Engineer: What is the target, and where does the binder sit on it?

Analyst: It is a Tox-URI2 domain-containing protein from Bacillales, possibly just one domain of it. The binder, a nanobody, is modelled against a helical stretch and the aromatic loop at the target's C-terminus. All the structures and outcomes here are computed predictions, and none comes from an assay.

Engineer: The target sequence is: MNHGYEIYTKSGGKKNVVKVGISAGRLNKNGSSRRANKQVRKWNKQAGYEKYKSRVVQKKLKGRSKALRWEQGHVNRVYLKKAKLNKHRRPTPQKWRWY

The starting nanobody is: QVQLQESGGGLVQAGGSLRLSCAASGNLDDFGVTGWYRQAPGKERELVAGILIGGSTGYADSVKGRFTISRDNAKNTVYLQMNSLKPEDTAVYYCAVSWLLLSVRPSDMDYWGQGTQVTVSS

Computed backbone of the complex, before any changes:
């Protein structure tokens, strides 16, 4: 069972998604992602302040194929909404095709 | 859970017009793509028109210039204006949404309406 998450920044009240990810790991009791929280702690230490936050966007992604499909689709979606994805490597946003 | 309800189908003479509505129980801003599809007897379900979360639209070649998709976010409703209707437009029309932005293939849609019959007589 997988989940999908975002890591984001907020500056002047404006949210920017910097990374989209998936994990097979269990969620914490409060519903947060252990994988995402580990990455956020690392990046905040490097930044020297609480710059990054995370949230779980999707739960109960059954199987890796469904999780990868979710990851690509969500990357495309946030990119269309002008997220910078400036700490995201893979998958890259896809150009939309109607056919 | 999201529910979609189509309305506006019916019987119309060739050359006539119909406006289909798709009311959503969820916030349309949560979906990457919304589409109108149709299925005639003995045929596969096909995309008629789609609209992306960013407002971009697309149409099947067979309906370009005759059909217009639009979205009213305040009413949480997507419309299909169908003009210059032809007998070959006869089908059950479905609205569908996906919260992901992958494709418009029917297999990539997450929620479907129940369908509304459109019948175009000669």

Numbering runs sequentially along each chain, with no antibody scheme. How do they meet?

Analyst: In the binder's CDR3, Trp99 through Leu102 lie along the target helix, Val104 rests on target Trp96 and Trp98, and Asp108 forms a salt bridge with target Arg69. In CDR2, Leu52 and Ile53 add hydrophobic contacts.

Engineer: What does Ser103Trp do in CDR3?

Analyst: It ranks lower than the start, our first baseline. Binder Ser103 only grazes target Trp96, and with tryptophan there the complex cannot be placed reliably. The large ring may not fit this loop.

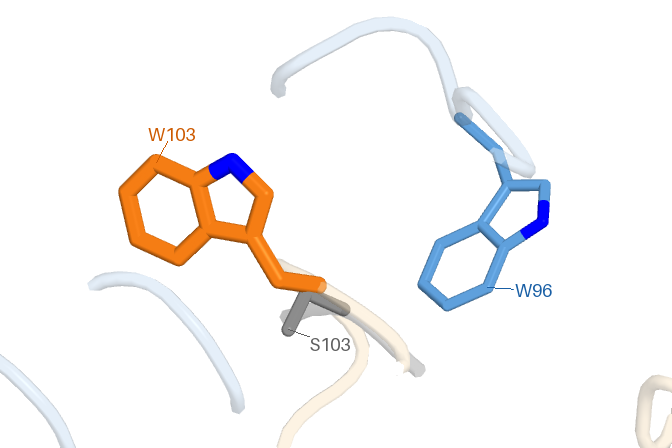
Ser103Trp near target Trp96, overlaid on the earlier pose, with the old side chain gray, the new one orange and the target blue. Dashes in these pictures mark polar contacts in a single prediction; only those that persist from model to model count as bonds in the text.

Engineer: And Ile53Phe, in CDR2?

Analyst: That is predicted to be deleterious. The isoleucine rests against target Lys81, whereas the phenylalanine candidate has no dependable pose. A compact, branched side chain may suit the lysine's hydrocarbon stem better.

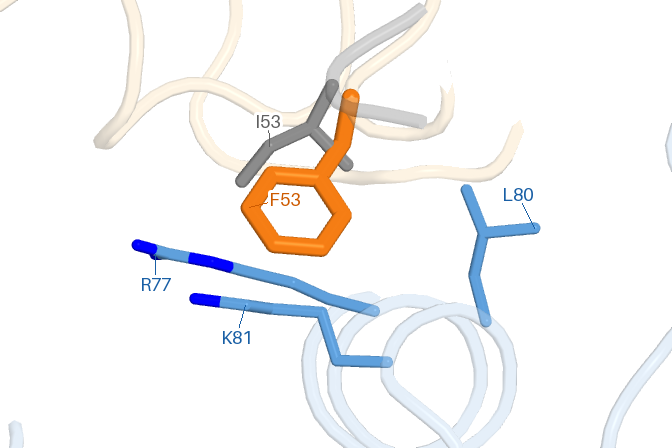
Ile53Phe overlaid on the earlier pose, with target Arg77, Leu80 and Lys81.

Engineer: How does Gly58Arg fare?

Analyst: It is inferior by the score. This CDR2 glycine brushes target Trp98, and arginine leaves the binding geometry uncertain. Its bulk, or its positive charge near an already basic target, could be responsible.

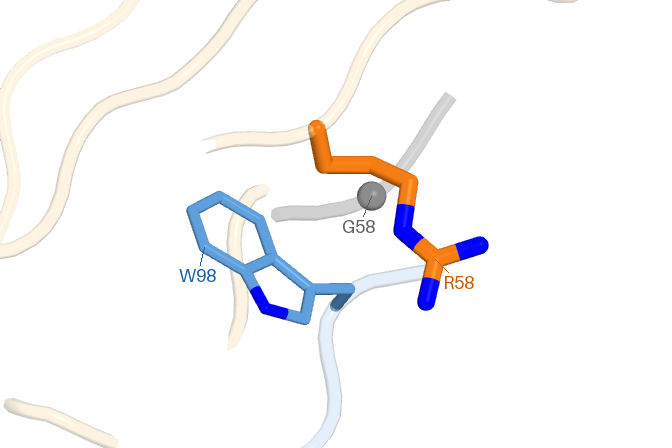
Gly58Arg beside target Trp98.

Engineer: What about Gly54Asp?

Analyst: The modelled interaction gets stronger, and this candidate becomes the baseline. Glycine at this CDR2 position hardly reaches target Leu80, while aspartate settles against it. The added packing may help, and a negative charge plausibly suits the basic surroundings, though the aspartate shows no salt bridge.

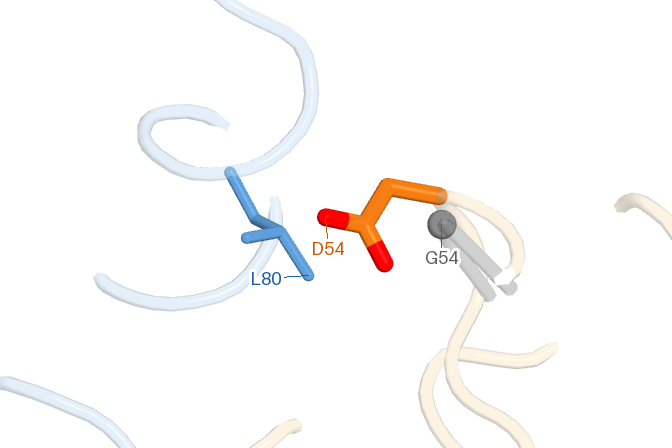
Gly54Asp beside target Leu80.

Engineer: With Asp54 carried forward, what does Leu102Val do?

Analyst: It ranks lower. Binder Leu102 lies against Arg69, Gln72 and Gly73 of the target helix. Valine instead meets target Gln94 and forms a backbone hydrogen bond with target Arg97. Target Arg69 swaps its salt bridge from binder Asp108 to Asp110, while gaining a backbone hydrogen bond with Asp108 and packing from Leu100. The shorter side chain seems unable to hold leucine's place on the helix.

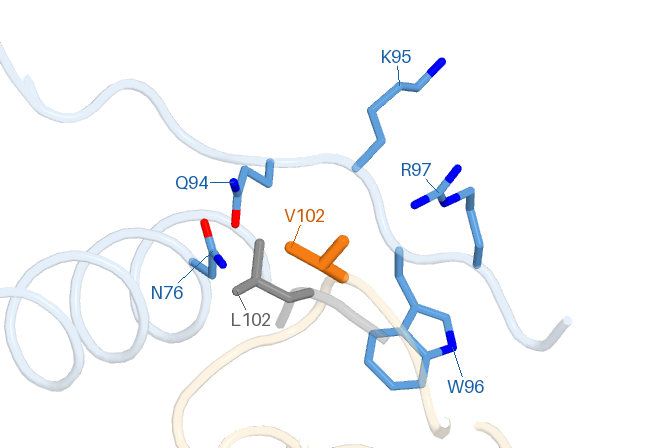
Leu102Val, with the old binder overlaid on the new pose, near target Asn76, Gln94, Trp96 and Arg97.

Engineer: And Trp99Ser, in the same loop?

Analyst: It is predicted to be neutral, so the baseline stays. Binder Trp99 packs against target Gln58 and Arg77 in the starting design, but in this baseline it only skims Arg77, as does serine. The big ring apparently contributes little.

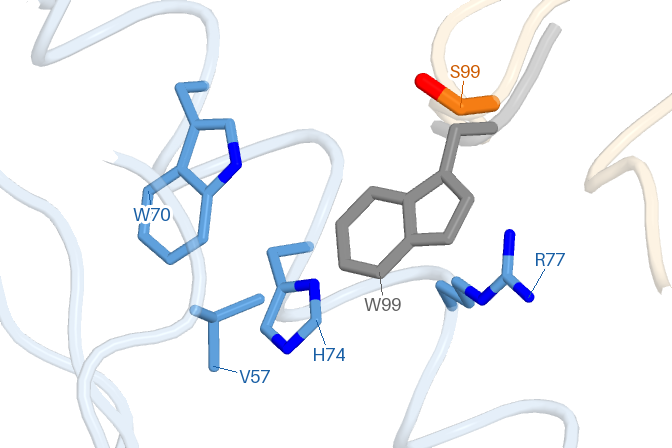
Trp99Ser among target Val57, Trp70, His74 and Arg77.

Engineer: What happens with Leu52Ile?

Analyst: It ranks about the same and is not kept. Both isomers nestle among target Leu80, Trp96 and Trp98, suggesting that this hydrophobic patch accepts either branching pattern at this size.

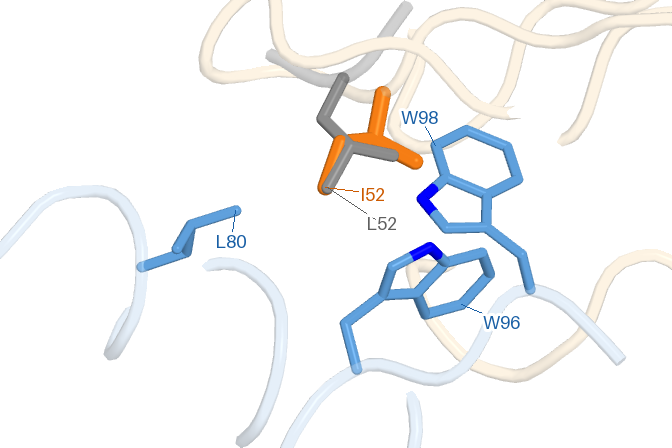
Leu52Ile with target Leu80, Trp96 and Trp98.

Engineer: How about Gly58Thr?

Analyst: The modelled interaction gets much weaker. Threonine presses on target Trp98, which glycine scarcely meets. Meanwhile binder Leu100 loses target Trp70 and Gly73, and Leu102 loses target Arg69. New contacts from binder Trp99 to target Lys66 and Arg69, and a salt bridge from binder Asp110 to Arg69, do not compensate. Taken with the arginine result, this suggests that a side chain here disturbs how the binder sits.

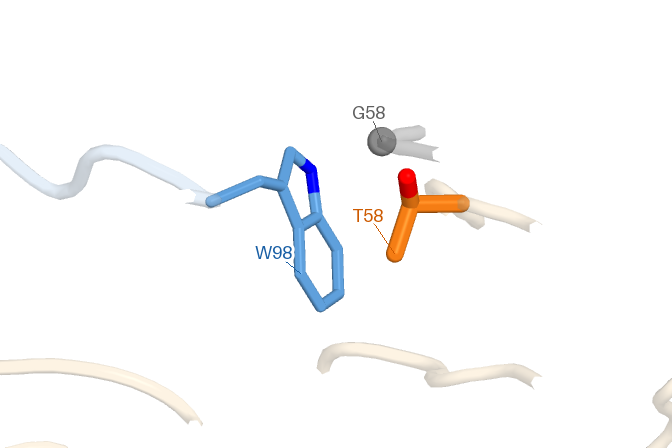
Gly58Thr beside target Trp98.

Engineer: What does Ile53Phe do with Asp54 present?

Analyst: It ranks lower here too. Isoleucine now contacts target Arg77 and Lys81, and phenylalanine adds Leu80. However, binder Leu52 and Asp54 both lose their packing on Leu80, although Leu100 picks up target Arg69. The ring appears to gain its contact at its neighbours' expense.

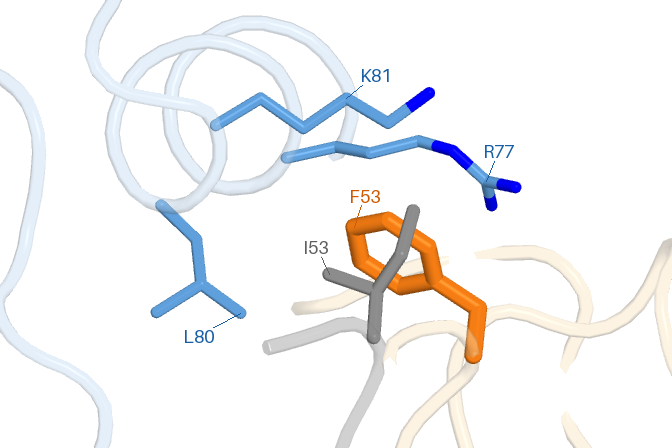
Ile53Phe with target Arg77, Leu80 and Lys81.

Engineer: And Ser103Ala?

Analyst: It is predicted to be very harmful. No trustworthy pose emerges, and serine's faint contact with target Trp96 does not explain why. Since both a small and a large replacement lose, the serine hydroxyl may help shape CDR3.

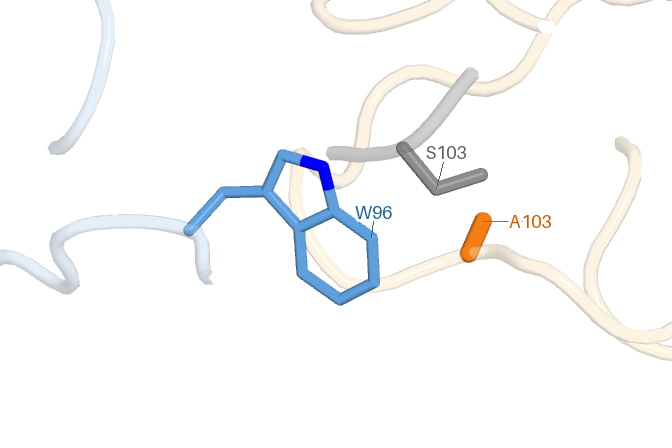
Ser103Ala near target Trp96.

Engineer: What comes of Tyr59Val, in CDR2?

Analyst: It is predicted to be harmless, but is not carried forward. Neither residue keeps a steady contact with the target, which probably explains the tolerance.

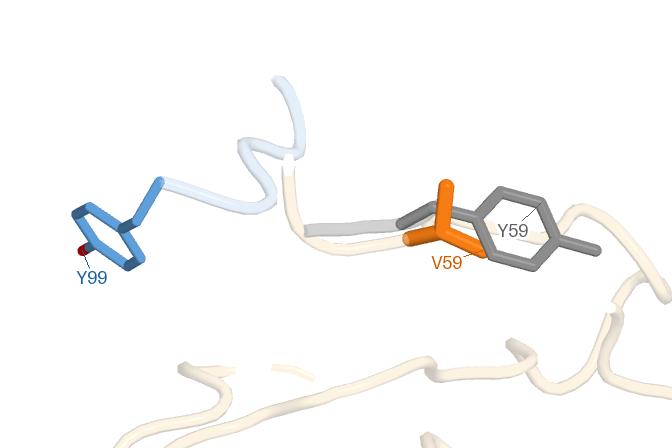
Tyr59Val shown with target Tyr99.

Engineer: And Ile51Phe?

Analyst: The modelled interaction is essentially unchanged, and the baseline stands. Either side chain at this CDR2 position makes only glancing contact with target Trp98, so the ring seems to add nothing to the interface.

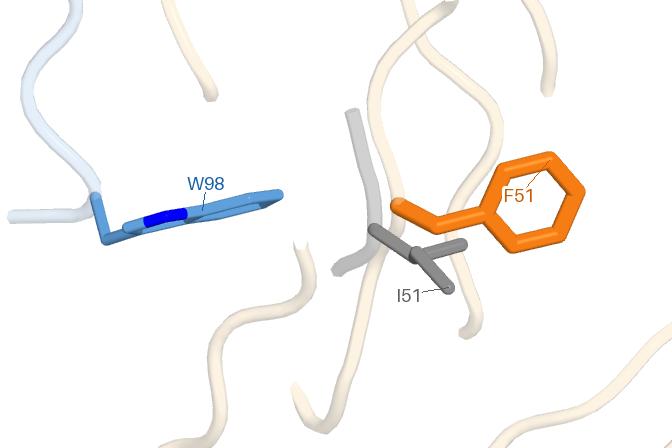
Ile51Phe near target Trp98.

Engineer: How does Leu52Phe compare with the baseline?

Analyst: It is far inferior by the score. Leucine fits against target Leu80, Trp96 and Trp98, but with phenylalanine the binder has no reliable placement. Aromatic rings often pack well on tryptophan, yet this space may be too tight for one.

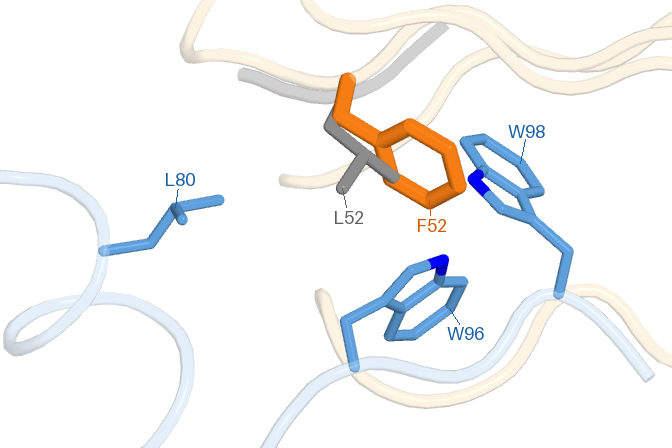
Leu52Phe overlaid on the earlier pose, with target Leu80, Trp96 and Trp98.

Engineer: What about Leu102His?

Analyst: It ranks far lower. Leucine's packing on target Arg69, Gln72 and Gly73 gives way to an uncertain pose. Histidine is flat and more polar, so, like valine, it probably cannot reproduce leucine's fit on the helix.

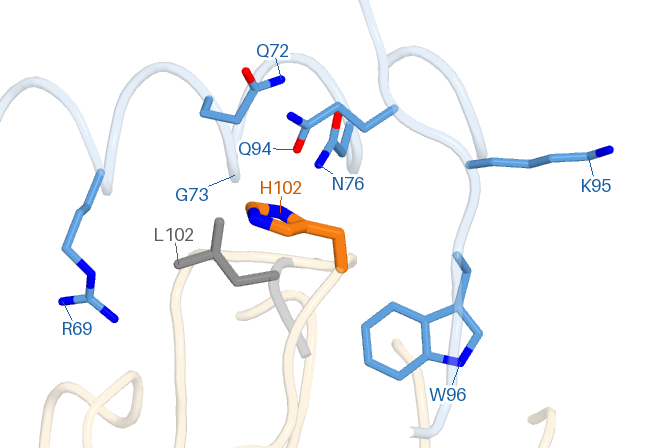
Leu102His with target residues including Arg69, Gln72 and Gly73.

Engineer: What does Trp99Pro do?

Analyst: It is predicted to be strongly beneficial and joins Asp54 in the baseline. Where tryptophan only skims target Arg77, proline makes a backbone hydrogen bond to it. Binder Thr57 and Asp108 gain backbone hydrogen bonds to target Trp98 and Arg69 respectively, and binder Asp110 gains a salt bridge with Arg69, while Ile53 loses its packing on Arg77. Serine is neutral here, so removing the ring is unlikely to be enough. Proline's restricted backbone may hold CDR3 in a favorable shape.

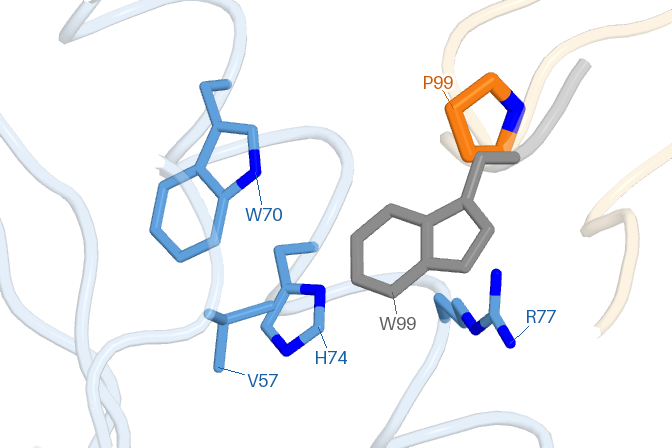
Trp99Pro among target Val57, Trp70, His74 and Arg77.

Engineer: On that baseline, how does Ser103Tyr fare?

Analyst: The modelled interaction becomes much weaker. Serine still just brushes target Trp96, and the tyrosine candidate cannot be positioned with confidence. If a hydroxyl matters here, one at the end of a large ring seems to be no substitute.

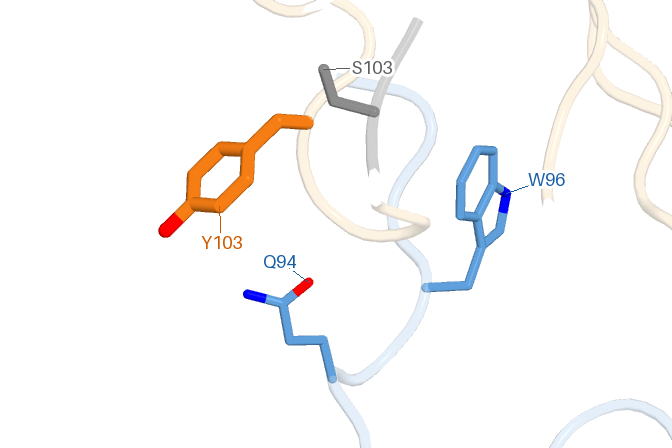
Ser103Tyr near target Gln94 and Trp96.

Engineer: And Leu52Tyr?

Analyst: That substitution is predicted to be highly deleterious. Leucine sits against target Leu80, Trp96 and Trp98, while tyrosine yields no convincing pose. This echoes phenylalanine and supports the inference that the patch lacks room for a ring.

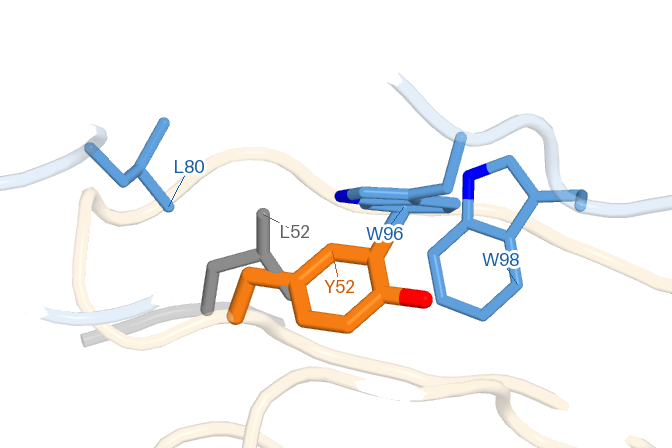
Leu52Tyr with target Leu80, Trp96 and Trp98.

Engineer: Which design is best overall?

Analyst: Gly54Asp/Trp99Pro, which ranks far higher than the start and has a confidently predicted interface. Its sequence is: QVQLQESGGGLVQAGGSLRLSCAASGNLDDFGVTGWYRQAPGKERELVAGILIDGSTGYADSVKGRFTISRDNAKNTVYLQMNSLKPEDTAVYYCAVSPLLLSVRPSDMDYWGQGTQVTVSS

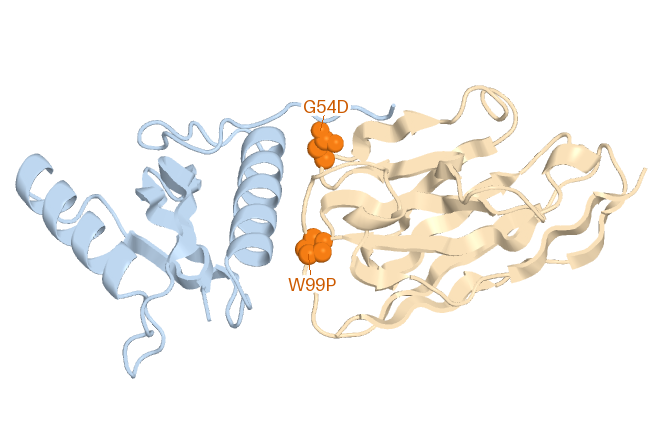
The whole final complex, with the target pale blue, the binder pale orange and the Gly54Asp/Trp99Pro side chains as orange spheres.

Engineer: So what does this target want from a binder?

Analyst: The predictions favor a run of CDR3 leucines along the target helix. Binder Leu100 covers target Trp70, Gly73 and His74, and Leu102 covers Arg69, Gln72 and Gly73. Between them, Leu101 hydrogen-bonds through its backbone to target Gly73 and Asn76, and packs as far as Leu80 and Trp96. Proline is favored at binder position 99, and binder Asp108 and Asp110 engage target Arg69.

Around the target's Trp96 and Trp98, the favored design places aliphatic side chains: binder Val33, Leu47, Val104 and Leu52, for which isoleucine serves about equally. Binder Ile53 and Asp54 meet target Lys81 and Leu80 respectively, and binder Thr57 and Ala60 add backbone hydrogen bonds to target Trp98 and Tyr99. For positions never substituted, the evidence is the modelled contacts alone.

Binder positions 51 and 59 tolerate the substitutions tried. The predictions argue against aromatic rings at 52 or 53, against valine or histidine at 102, and against replacing Gly58 or Ser103, which appear to matter despite hardly touching the target.